Client: My target is an allophanate hydrolase C-terminal domain-containing protein from Streptomycetaceae: MPRIFFNGQAMVGGPFHAKVADALIGPARTAPGYRFFSIDHSGGTDVCPGLLPDPTVDTAIEGELYDISLERLRDDVLPGEPRELELGVITLEDGSACFSMLLARGEAERGVHREITHHGGWRAYLATLGRTA

My starting minibinder is: MEGFTLREMLEELEKLAEETLKEVKKRRKKKGKKKSKMERKFESALKDFKESRKNGIPNIEVLSKLRSLMIAMLSPQ

Modelled complex:
Amino acid sequence: MPRIFFNGQAMVGGPFHAKVADALIGPARTAPGYRFFSIDHSGGTDVCPGLLPDPTVDTAIEGELYDISLERLRDDVLPGEPRELELGVITLEDGSACFSMLLARGEAERGVHREITHHGGWRAYLATLGRTA
Amino acid sequence: MEGFTLREMLEELEKLAEETLKEVKKRRKKKGKKKSKMERKFESALKDFKESRKNGIPNIEVLSKLRSLMIAMLSPQ
């Protein structure tokens, strides 16, 4: 069964977790070489993160790993994902590969998304905003 | 260490794209609609991805095109 790395609103405690809760394997971290962004769709209340592979950095991003079928990805996860994201393949800290939502090609160059790499993960970032989800 | 390699995950991406196309065709035919421009673009991108993968890792242009069209194929229109 393929695996997906969630790093935002689908994680434990997040508003979309219920759709994937039964598939949770546990906490995980990307390999070095990833930047992390916040995408704001509705004036700060409808936000989601996106990963950006960047071999020039040594940063790694916290998230959660899930065992999820291709059917569930097609039917339950990917529909409704924002256009700023695309489904990609990343490398985890342990050297294995998995699916993850990446910032779509060209989005970083637009300069409109907030880089949040230095927070190391979505939960840490939300905590700076006084939020839990 | 149990997990997928990059090559194995690209095989899974191909399977997902094939299943996505099959489902979109099924839903379109059920509604009696003609093949859209988006569906034709996705078919072409998937063909290119499959061809490129025969020789190893697809180049970034081929990979990005397939990935970007997959969400569009699955999004409500």

Where do they meet?

Consultant: The binder's first helix covers a hydrophobic patch around target Val89 and Phe99 and reaches target Leu70 and Arg74. Its third helix lies against target Leu78 and forms salt bridges with target Glu86 and Arg105. All structures and binding effects here are computed, not measured, and may be mistaken.

Client: What about glutamate in place of Leu6 and tryptophan in place of Leu16, in the first helix?

Consultant: Leu6 touches target Val89, and Leu16 touches target Leu70 and Arg74. Predicted affinity falls. Glu6 makes little contact, the tryptophan adds target Leu73, Leu78 and Leu87, and the binder shifts, losing its salt bridge to target Glu86. Either charge beside a hydrophobic patch or excess bulk could be responsible.

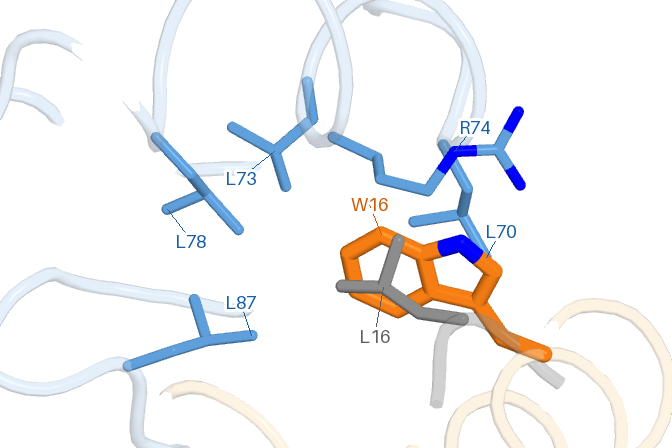
Tryptophan in place of Leu16, old side chain gray and new orange, with target Leu70, Leu73, Arg74, Leu78 and Leu87 in blue. Each close-up shows one of several predicted models, with close polar atoms joined by dashes; the text goes by what most predictions agree on, which may be fewer bonds.

Client: Leucine in place of Glu2, with tyrosine in place of Ser75?

Consultant: Both sit in loops; Glu2 grazes target Arg3, and Ser75 has no lasting partner. The variant ranks worse. Tyr75 meets target Pro79, but Leu2 finds no partner, and the salt bridge to target Arg105 disappears. Neither replacement can be blamed alone.

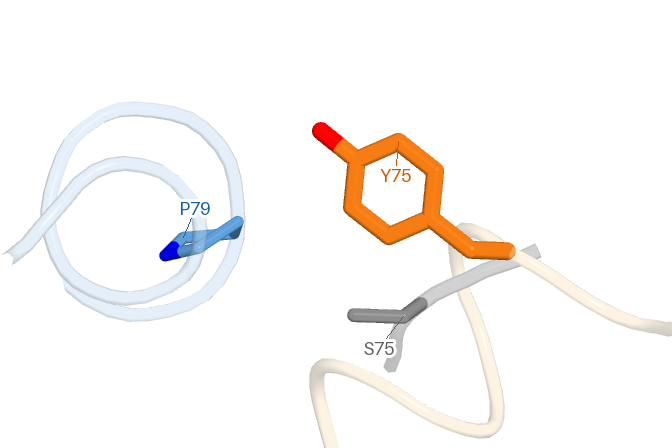
Tyrosine in place of Ser75 near target Pro79, with the old binder overlaid on the new pose.

Client: Threonine in place of Lys15?

Consultant: This first-helix lysine rests against target Leu70. Predicted binding is unchanged. Threonine keeps that contact, so the charge seems dispensable.

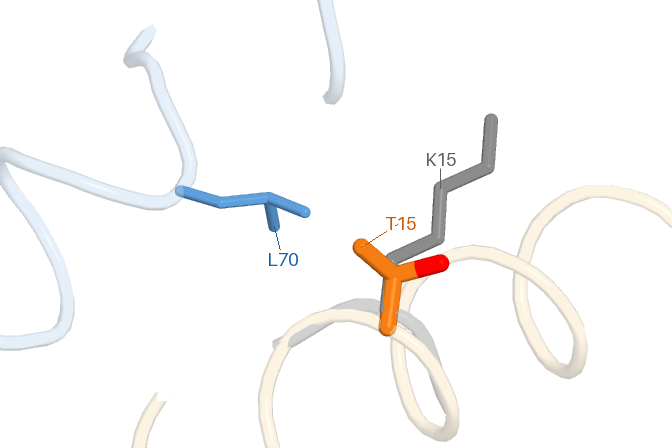
Threonine in place of Lys15, beside target Leu70.

Client: Aspartate in place of Thr20?

Consultant: Thr20, further along that helix, brushes target Arg74. Predicted binding is weaker. Aspartate forms no salt bridge, and the binder shifts, loosening contacts with target Leu70, Arg74 and Phe99. Aspartate's poor fit in helices may contribute.

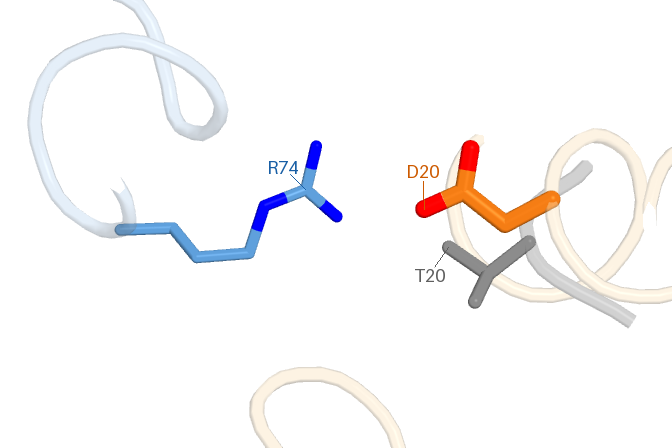
Aspartate in place of Thr20 near target Arg74, with the old binder overlaid on the new pose.

Client: Arginine in place of Glu2, plus histidine in place of Glu23?

Consultant: Glu2 skims target Arg3, and Glu23, in the first helix, skims target Arg74. This variant ranks better and becomes the parent, the design that replacements are made on and compared with. His23 lies against target Arg74, while Arg2 remains in marginal contact. The ring's packing may help, though the two effects aren't separated.

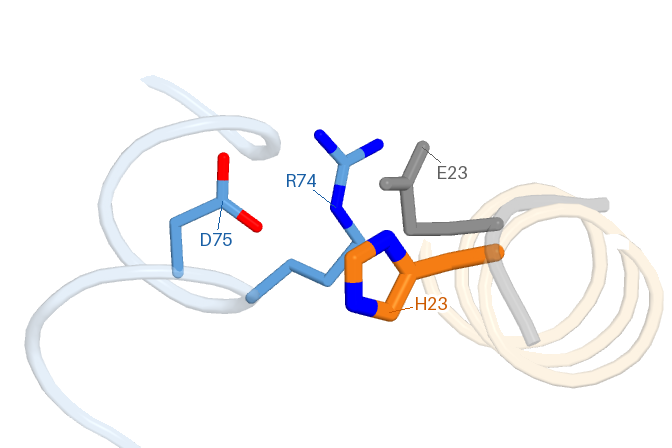
Histidine in place of Glu23, with target Arg74 and Asp75.

Client: Glutamate in place of both Leu13 and His23?

Consultant: In the first helix, Leu13 contacts target Phe99 and His23 contacts target Arg74. The variant ranks far worse, and no reliable bound arrangement emerges. Burying a charge at position 13 is a plausible cause, but the histidine is lost too.

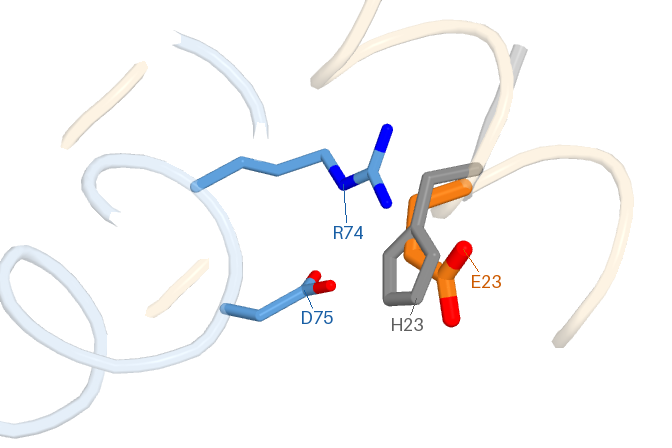
Glutamate in place of His23 near target Arg74 and Asp75, with the variant overlaid on the parent's pose.

Client: Lysine in place of Ser75?

Consultant: That serine has no regular contact with the target. Predicted affinity rises, making this the parent. Lys75 hydrogen-bonds to the backbone of target Pro79 and Glu81, although His23 lets go of target Arg74. A long, flexible amine probably reaches carbonyls that serine cannot.

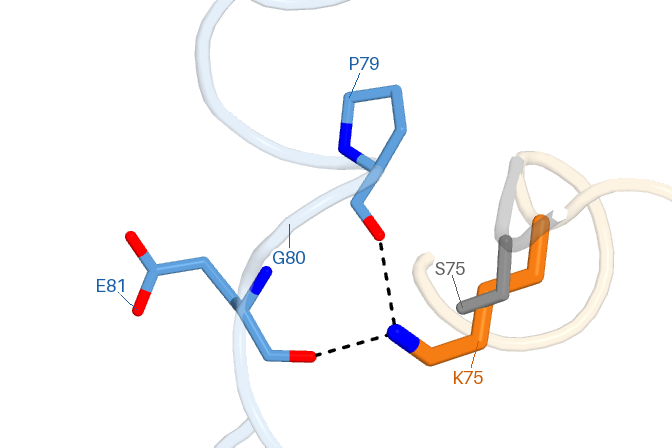
Lysine in place of Ser75, with target Pro79, Gly80 and Glu81.

Client: Phenylalanine in place of Leu66?

Consultant: Leu66, in the third helix, lies outside the interface. The variant ranks worse. Phenylalanine doesn't engage the target either, and distant binder Phe4 loses target Arg3. The contacts offer no clear explanation.

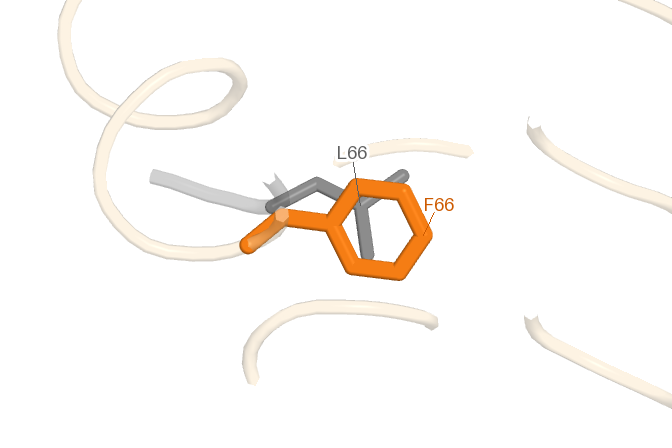
Phenylalanine in place of Leu66, with no target residue close enough to show.

Client: Alanine in place of Thr5?

Consultant: Thr5, in the opening loop, lightly touches target Ala97. Predicted binding weakens. Alanine grazes target Ser96 and Ala97; His23 regains target Arg74, while Phe4 loses target Arg3. Perhaps threonine steadies the loop.

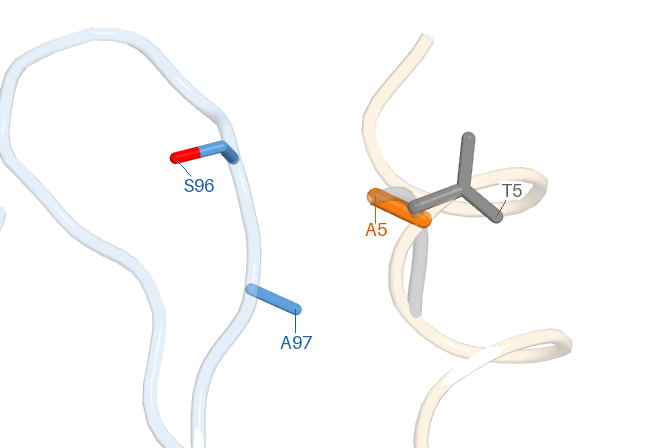
Alanine in place of Thr5, beside target Ser96 and Ala97.

Client: Lysine in place of Phe4?

Consultant: This loop residue lies against target Met1, Pro2 and Arg3, and shares a backbone hydrogen bond with target Ala97. The ranking hardly moves, so the parent stays. Lysine keeps only the hydrogen bond, suggesting the ring's packing matters little.

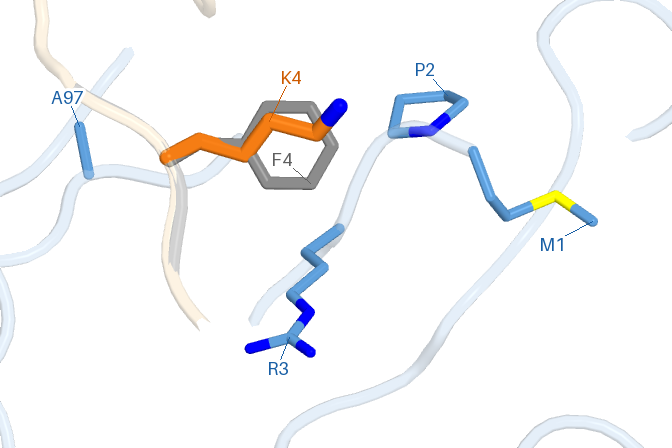
Lysine in place of Phe4, with target Met1, Pro2, Arg3 and Ala97.

Client: Histidine in place of Leu74?

Consultant: Binder Leu74, in the third helix, nestles against target Arg74, Leu78 and Pro79. Predicted affinity falls. Histidine touches the same residues, so its polar ring probably suits this largely hydrophobic spot less well.

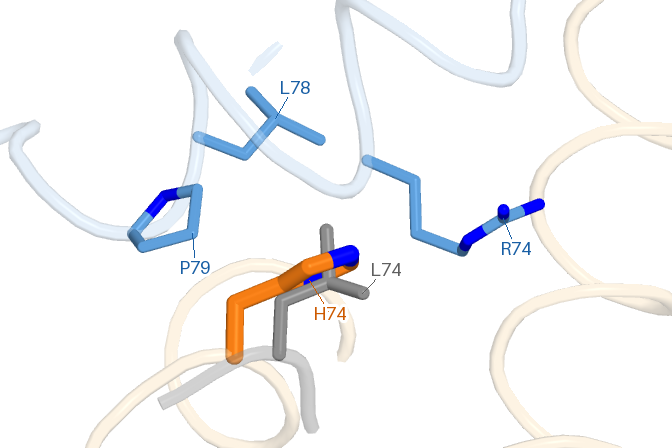
Histidine in place of Leu74, with target Arg74, Leu78 and Pro79.

Client: Lysine in place of Arg2?

Consultant: Arg2 only brushes target Arg3. The variant ranks about level with the parent. Lysine keeps the same charge and the same faint contact.

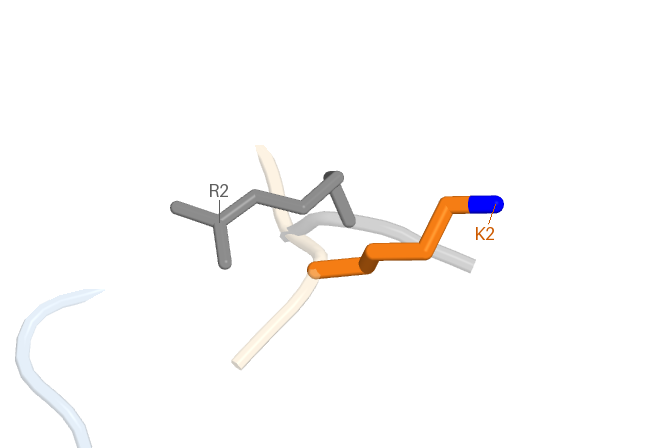
Lysine in place of Arg2, with no target residue near enough to draw.

Client: Phenylalanine in place of Leu6?

Consultant: Leu6 sits on target Val89. Predicted affinity holds steady, and leucine stays. The ring also reaches target Ala97, while Phe4 loses target Arg3. A larger hydrophobic group seems tolerated without adding anything.

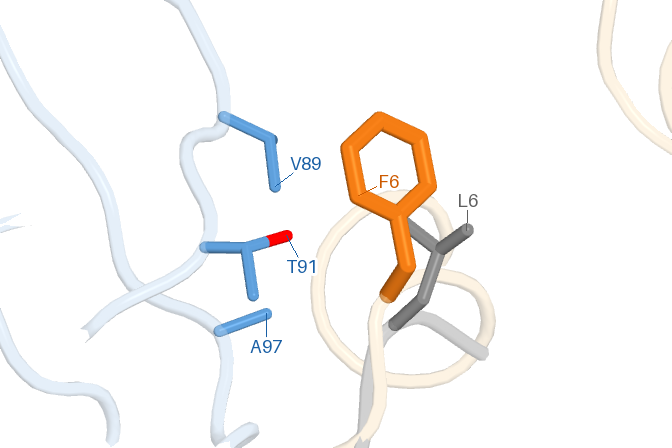
Phenylalanine in place of Leu6, with target Val89, Thr91 and Ala97.

Client: Methionine in place of Leu13, with phenylalanine in place of Ile71?

Consultant: Leu13 touches target Phe99; Ile71, in the third helix, touches target Leu78. Predicted binding is weaker. Yet Met13 adds target Leu87 and Gly88, and Phe71 adds target Glu81, Leu85, Glu86 and Met101. More contact need not mean a better fit: the ring may crowd the glutamates, though either replacement could be at fault.

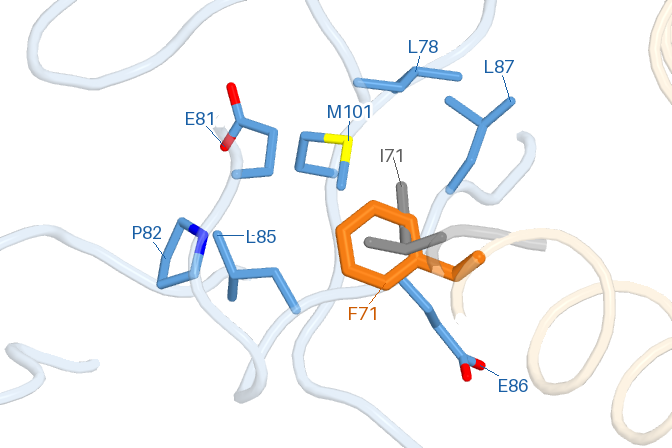
Phenylalanine in place of Ile71, amid target Leu78, Glu81, Leu85, Glu86 and Met101.

Client: Valine in place of the binder's Met1?

Consultant: That terminal methionine just reaches target Arg3. Predicted binding is much the same. Valine is equally peripheral and isn't kept.

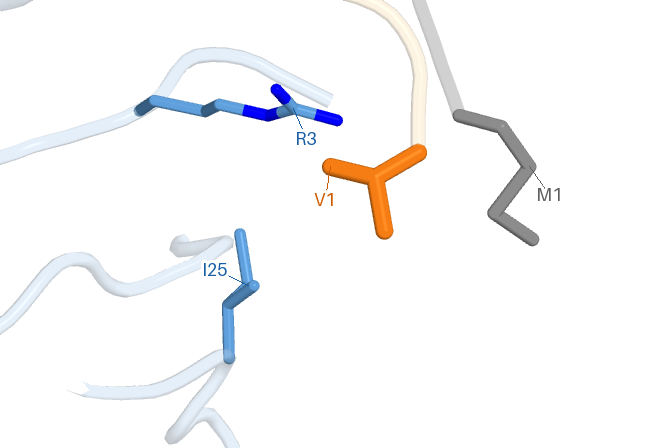
Valine in place of Met1, with target Arg3 and Ile25.

Client: Methionine in place of Leu16?

Consultant: Leu16 rests on target Leu70 and Arg74. Predicted binding is stronger, and the replacement is kept. Methionine extends to target Leu73 and Leu78. Binder Leu13 gains target Leu87, and binder Glu19 and His23 re-engage target Arg74, though Phe4 loses target Met1. A flexible chain likely fills this hollow more comfortably than rigid tryptophan, which appears only alongside another replacement.

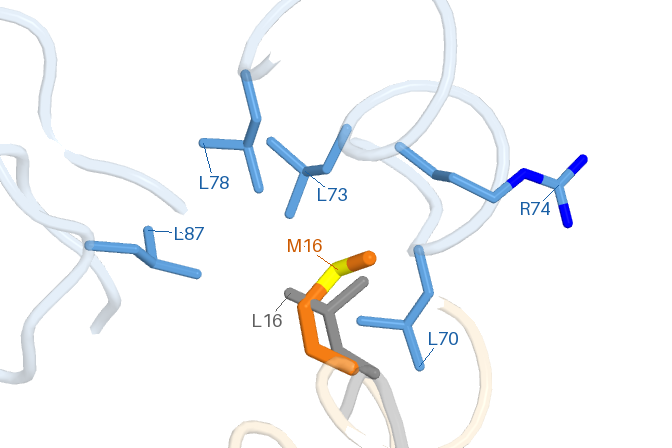
Methionine in place of Leu16, with target Leu70, Leu73, Arg74, Leu78 and Leu87.

Client: Which design ranks best overall?

Consultant: The one carrying Arg2, Met16, His23 and Lys75, which ranks far better than the start and has a confidently predicted interface: MRGFTLREMLEELEKMAEETLKHVKKRRKKKGKKKSKMERKFESALKDFKESRKNGIPNIEVLSKLRSLMIAMLKPQ

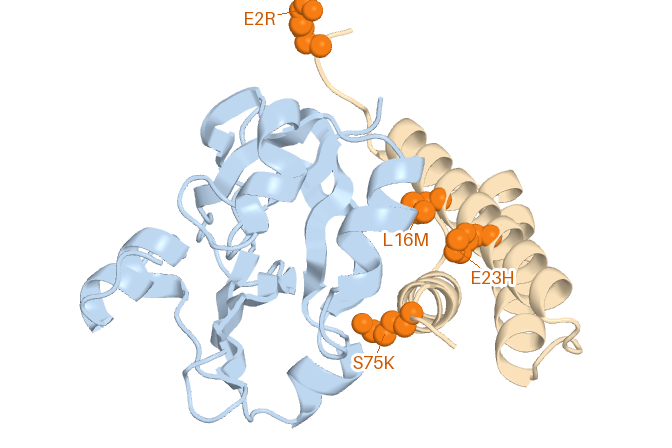
The whole final complex, target pale blue and binder pale orange, with side chains that differ from the start as orange spheres.

Client: What does this target want from a binder?

Consultant: The predictions favor a hydrophobic center of moderately sized side chains: Met9 and Leu13 on target Phe99, flexible Met16 between target Leu70 and Leu78, and Ile71 and Leu74 on target Leu78.

Around it they favor polar partners: Glu19 and perhaps His23 at target Arg74, Arg67 at target Glu86, and Lys75 reaching the backbone of target Pro79 and Glu81. Support for Met9, Glu19 and Arg67 comes from modelled contacts alone. Binder position 4 keeps its backbone bond to target Ala97 with either side chain, and positions 1, 2 and 15 allow some latitude.

They disfavor histidine at binder position 74, aspartate at 20, alanine at 5 and phenylalanine at 66, so even residues with little contact can matter. Acidic residues at 6 or 13 and large rings at 16 or 71 also look risky, though that evidence comes only from paired replacements.